Side-chain swaps in a minibinder against phage T4 gp25

Target, the baseplate wedge protein gp25: ANINKLYSDIDPEMKMDWNKDVSRSLGLRSIKNSLLGIITTRKGSRPFDPEFGCDLSDQLFENMTPLTADTVERNIESAVRNYEPRIDKLAVNVIPVYDDYTLIVEIRFSVIDNPDDIEQIKLQLASSNRV

Starting binder, 94 residues: SAFDDFLEFALDIFESLSDEDRKMAVDHLLDKAERNGISPDEMEARIIRMVREYGDEDYAEPMRQMFEIMIEEYADDPDVVRVGRNALAVLLNQ

This is the structural model for those sequences.
Amino acid sequence: ANINKLYSDIDPEMKMDWNKDVSRSLGLRSIKNSLLGIITTRKGSRPFDPEFGCDLSDQLFENMTPLTADTVERNIESAVRNYEPRIDKLAVNVIPVYDDYTLIVEIRFSVIDNPDDIEQIKLQLASSNRV
Amino acid sequence: SAFDDFLEFALDIFESLSDEDRKMAVDHLLDKAERNGISPDEMEARIIRMVREYGDEDYAEPMRQMFEIMIEEYADDPDVVRVGRNALAVLLNQ
């Protein structure tokens, strides 16, 4: 529903070349918002799509090692591939911040329409079980 | 590449990490090399290229910190120590 409204706010039938540039910018913002939604949503939190999101247990934050980071990287990569089909290239890197019980996540990606243009998102994920 | 991407990312945040977290980031970098079949010689070449490209700017201090960890905390691995020493030497000659 909200995606249909966002799409309809940009009329693809406008006849000027600047409409293509505006549509591309809104498309990229839509993809970035989609990625953020996938990464920050815990699996099971959507009743009609319980597989949506990432399976990041609080236990991962309490015993962070290189294997923990690799597991989180794979989980994010899998979630993105399952739920955001507009991505061409994808690289996920995770660095645990043990003192803060957080993970710093970097996602580099390209959009299918512009496969050589690399985009980047950085975010920090925190455990609810910090104490 | 996965190794090059991680190296750049790690350097970007390295100074903000505690000593424990810096060691963990280096462990992860070395694990990336192993998992991707990157030999110590190839790892050295990639790291030195990064040093030559970025080592005289904002990354000089985090690079020094990273290479010192490779030398000091991985003393039992002669390949890692060699990479750290050679990369540090290139960094300091710039």

The site on gp25 centres on strands that expose I95, V97 and I104, bordered by E106, R108 and K122. Y98 and D99 lie at one end, and a helix bearing P66, A69, D70 and E73 runs alongside. The binder faces this surface with its first two helices. All structures and binding changes described here are predictions of a computational model, not experimental observations.

Step 1 makes two swaps in binder helix 1, F6Y and A10M. F6 rests on target N93 and I95, while A10 only grazes I95. Predicted binding is about unchanged, and the start remains the running best. The variant cannot be placed reliably on the target, so contacts offer no explanation.

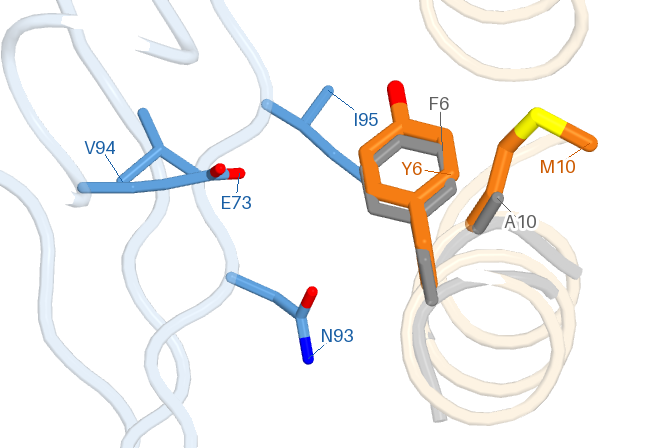
F6Y and A10M near target E73, N93, V94 and I95, with old side chains gray, new ones orange and target residues blue. Here and below, any dashes link polar atoms that lie close in one sampled model; the description keeps to bonds found in a majority of the models.

Step 2 tries E20R in helix 2, where the glutamate lies against target Y98 and close to D99. The result is a predicted gain, and the swap is kept. R20 forms a salt bridge with D99, so replacing repulsion with attraction is the likely reason.

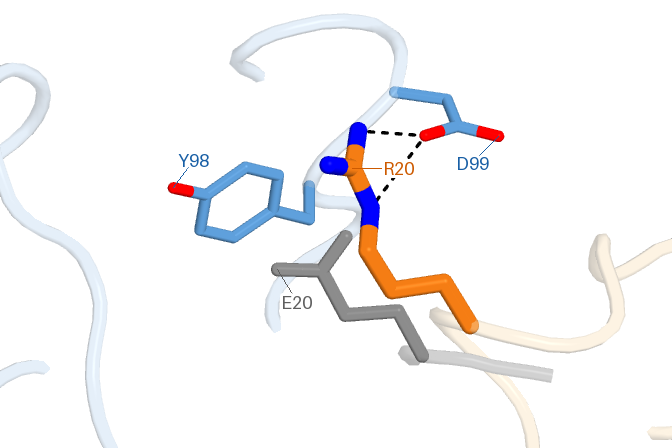
E20R beside target Y98 and D99.

Step 3 pairs D5N with D21S. D5, in helix 1, forms a salt bridge with target R108. D21, in helix 2, touches target V97 and hydrogen-bonds to the backbone of Y98 and D99. The pair brings a predicted loss and is dropped. N5 hydrogen-bonds to R108, S21 bonds to the target backbone at P96 and Y98, and binder R20 loses its bridge. Either swap could be responsible.

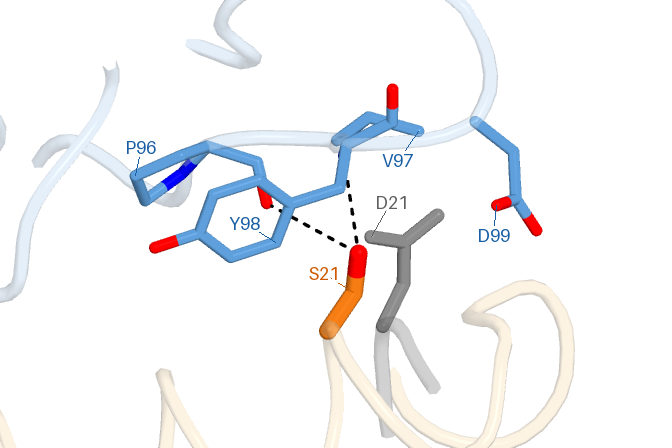
D21S with target P96 through D99.

Step 4, R20A, replaces the arginine paired with target D99. A predicted loss follows, so R20 stays. Alanine makes no lasting contact, which suggests that arginine contributes something beyond the removal of a negative charge.

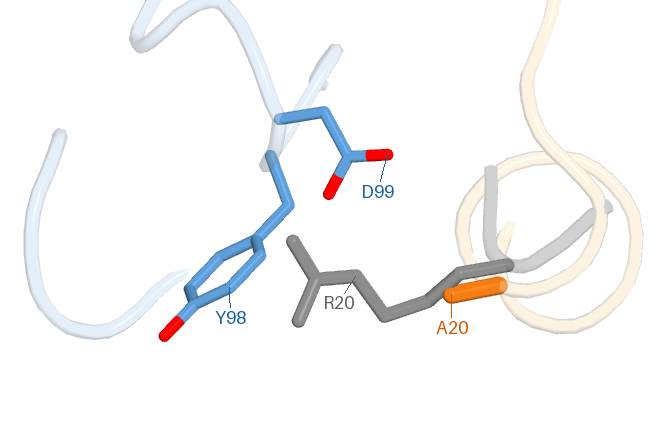
R20A beside target Y98 and D99.

Step 5 combines F6L, at the ring lying on target N93 and I95, with D21I, at the aspartate bonded to the target backbone. The prediction is level with the running best, and neither swap is kept. L6 retains the ring's partners, while I21 touches target V97 without the hydrogen bonds. The contacts do not explain why losing those bonds carries no net cost here.

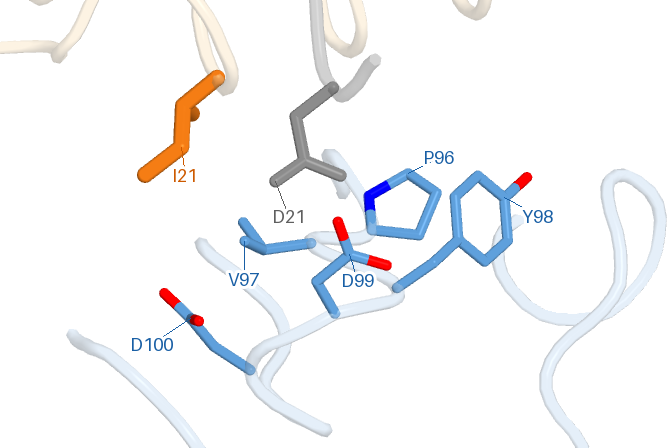
D21I with target P96 through D100.

Step 6 tests D21S alone, again changing the residue bonded to target Y98 and D99. It gives a predicted loss and is set aside. Serine bonds to the backbone of target P96 and Y98, while binder S18 and R20 both release D99. The shorter side chain may hold this end of the interface in a less favorable position.

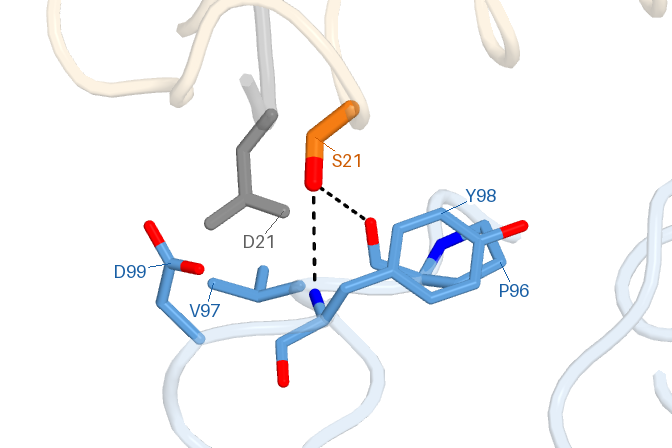
D21S near target P96, V97, Y98 and D99.

Step 7 is F9W in helix 1, where phenylalanine nestles among target N93, V94, I95, I104 and E106. The predicted loss is large, and F9 stays. No dependable bound arrangement emerges; the bulkier indole probably does not fit against the strands.

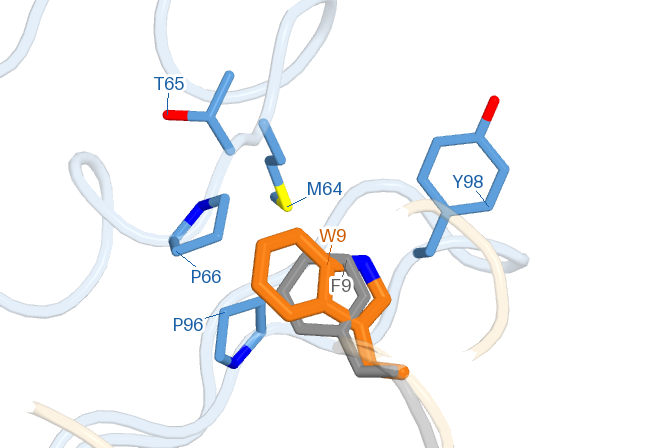
F9W, with the old binder laid onto the new pose, near target M64, T65, P66, P96 and Y98.

Step 8 swaps the aspartate paired with target R108, as D5F. There is no clear predicted change, so the running best stands. F5 lies against target A91 and R108, and that packing may compensate for the missing charge pair. Binder R20 also loses its bridge to target D99, suggesting that this bridge is not indispensable.

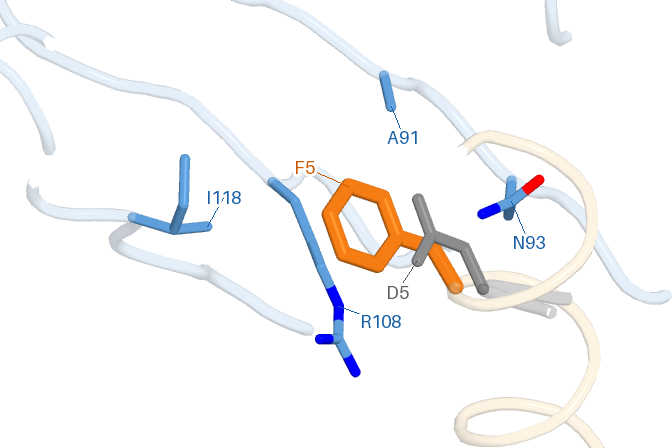
D5F among target A91, N93, R108 and I118.

Step 9, F9S, changes the ring seated by target I95 and I104. Predicted binding holds about steady, and the swap is not adopted. S9 hydrogen-bonds to target E106, perhaps offsetting some lost packing. The position seems to tolerate shrinking better than enlargement.

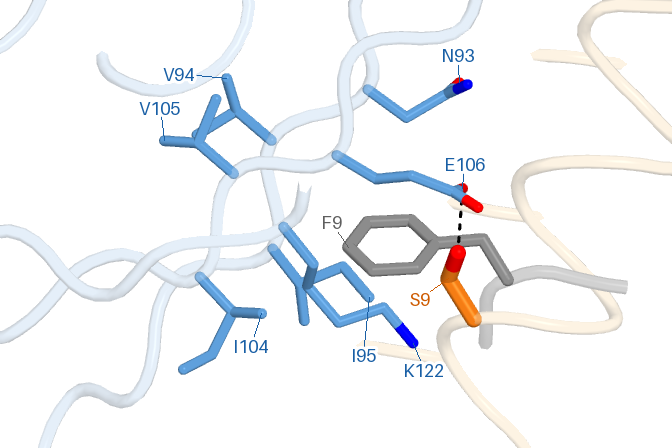
F9S facing target N93, I95, I104, E106 and their neighbors.

Step 10 makes D5E and D31H. D5 pairs with target R108, while D31, in helix 2, has no stable partner. Together they yield a predicted gain and become part of the running best. E5 rests on R108 without a salt bridge, and H31 hydrogen-bonds to target D70. Histidine plausibly suits that acidic neighbor better than aspartate does, though neither swap is tested alone.

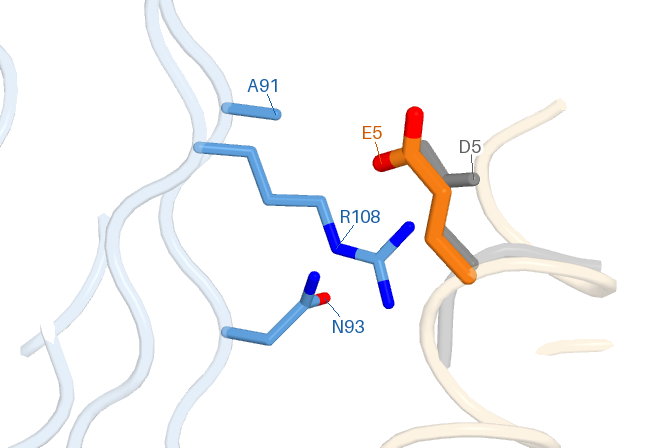
D5E near target A91, N93 and R108.

Step 11 applies D21N to the aspartate bonded to the backbone of target Y98 and D99. A large predicted loss leaves D21 in place. N21 keeps the Y98 bond and the contact with target V97, but both it and binder S18 lack their bonds to D99. An amide may accept backbone hydrogen bonds less well than a carboxylate, although the contact changes look modest for such a drop.

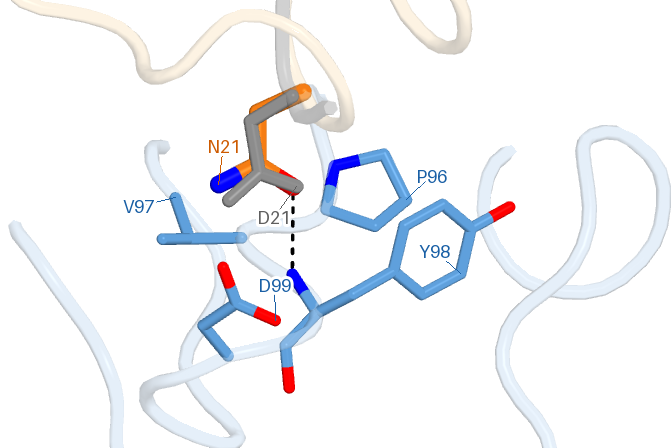
D21N with target P96 through D99.

Step 12 is E5S, at the glutamate leaning on target R108. The outcome is a predicted loss, and E5 is retained. Serine hydrogen-bonds to target N93 and leaves R108, probably because it is too short to lie along the arginine as aspartate, glutamate, asparagine and phenylalanine do.

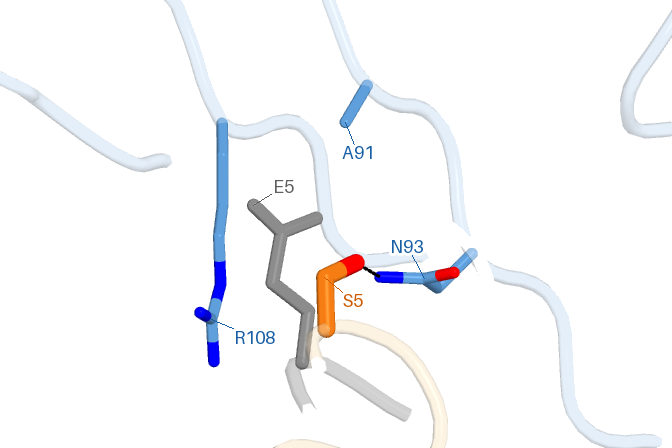
E5S near target A91, N93 and R108.

Step 13 makes D21I by itself, where aspartate touches target V97 and bonds to the adjoining backbone. The swap is discarded after a large predicted loss. I21 still meets V97, but the binder shifts and helix 1 loses contacts with target N93, V94 and R108. The backbone bonds may help set the binder's position. Step 5 included F6L and preceded D5E and D31H, so the cost apparently depends on the surrounding sequence.

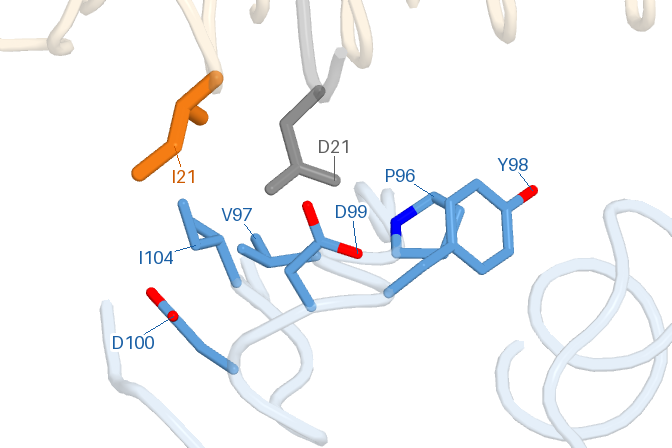
D21I with target P96 through D100 and I104.

Step 14 joins I13V in helix 1 to M24G in helix 2. I13 covers target I95 and I104, and M24 currently touches target Y98. The predicted effect is neutral, and neither is carried forward. V13 keeps only I104, and G24 has no regular partner. New contacts, from binder A25 to target I95 and binder H28 to target E73, may make up the difference.

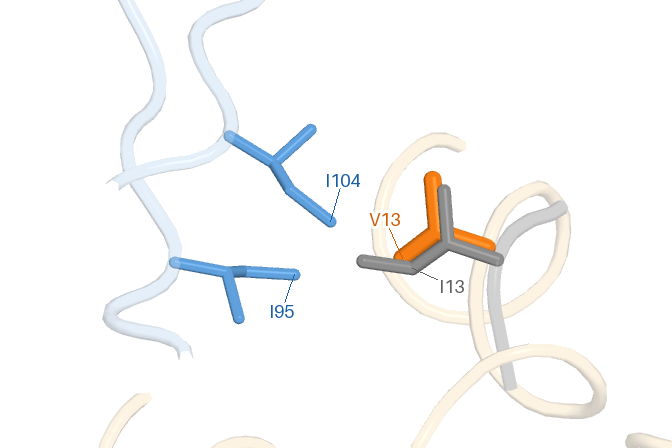
I13V against target I95 and I104.

Step 15 puts I13Y and M24F at the same positions, replacing the same contacts with target I95, I104 and Y98. With neither a predicted gain nor a loss, the running best is unchanged. Y13 meets target I104 and K122, and F24 spreads over target M64, T65, P66, A69 and P96. Covering more surface here does not appear to be enough to improve the design.

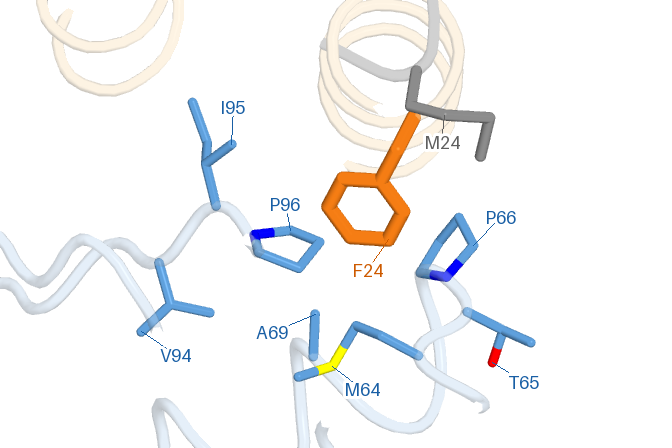
M24F among target M64, T65, P66, A69 and V94 through P96.

Step 16 makes D27A and H28I in helix 2. D27 has no persistent contact at this stage, and H28 touches target P66. A predicted gain makes this the running best. I28 sits on target P66 and A69, A27 brushes P66, and binder M24 settles onto target T65 and P96. Nonpolar side chains likely match this hydrophobic patch better, though the credit belongs to the pair.

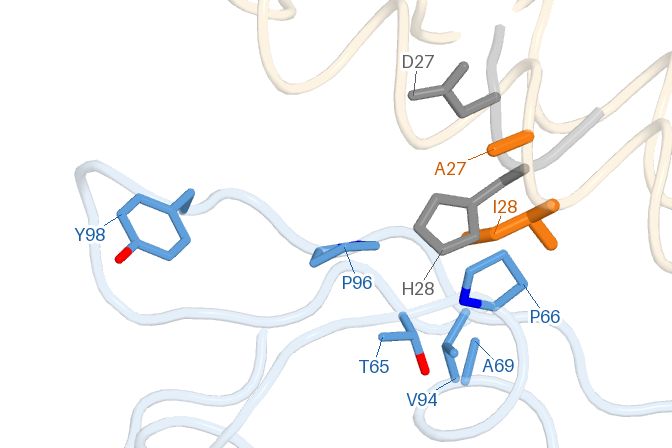
H28I and D27A near target T65, P66, A69, V94, P96 and Y98.

Step 17 combines E5N and D21S. E5 lies on target R108, while D21 touches target V97 and bonds to the Y98 backbone. Predicted binding is much the same, and the swaps are left out. N5 hydrogen-bonds to R108, and S21 to the backbone of target P96 and Y98. Serine may cost less than before because D21 already lacks its bond to target D99 in this background, but E5N could also be compensating.

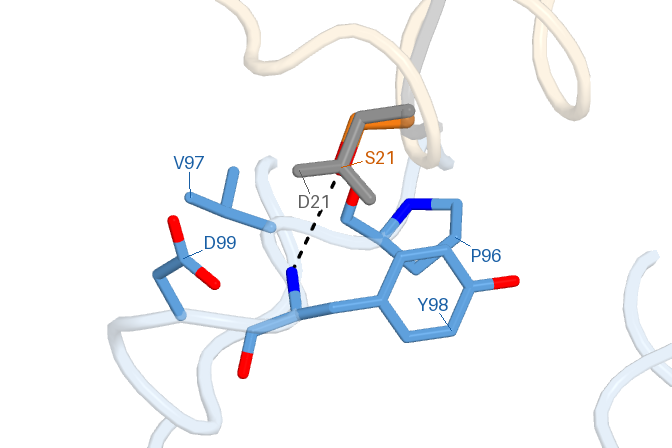
D21S beside target P96 through D99.

The best design overall comes from step 16. It carries D5E, E20R, D27A, H28I and D31H, and shows a large predicted gain over the start, with a confidently modelled interface.

Final binder: SAFDEFLEFALDIFESLSDRDRKMAVAILLHKAERNGISPDEMEARIIRMVREYGDEDYAEPMRQMFEIMIEEYADDPDVVRVGRNALAVLLNQ

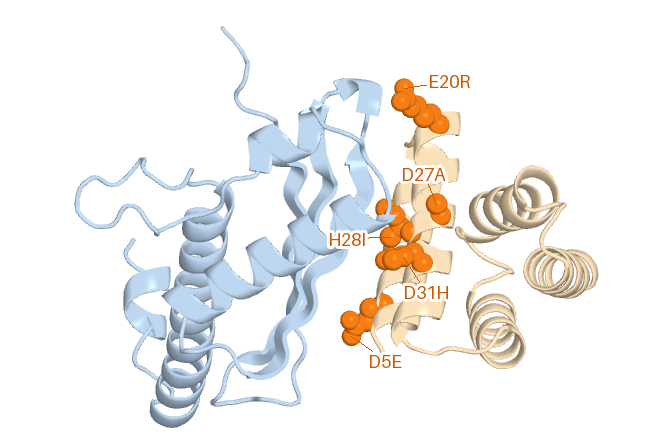
The final complex, with the target pale blue, the binder pale orange and side chains that differ from the start as orange spheres.

Against gp25, the predictions favor a hydrophobic centre, with binder F6, F9, I13, L17 and A25 gathered around target I95 and I104. Charged residues frame it: binder E8 and D12 pair with target R108 and K122, and binder K32 and R35 with target E73 and D70. Binder position 5 does best with a side chain long enough to lie on R108, and it need not be acidic.

In helix 2, the predictions favor arginine at 20 near target Y98 and D99, and aspartate at 21 to hydrogen-bond with the target backbone. Alanine at 27 and isoleucine at 28 suit the patch at target P66 and A69, and histidine at 31 suits target D70, although these preferences rest on paired swaps. Positions 13 and 24 accept both a smaller and a larger pair. The choices to avoid are tryptophan at 9, serine at 5, glutamate or alanine at 20, and replacing D21, where every lone swap tried brings a predicted loss.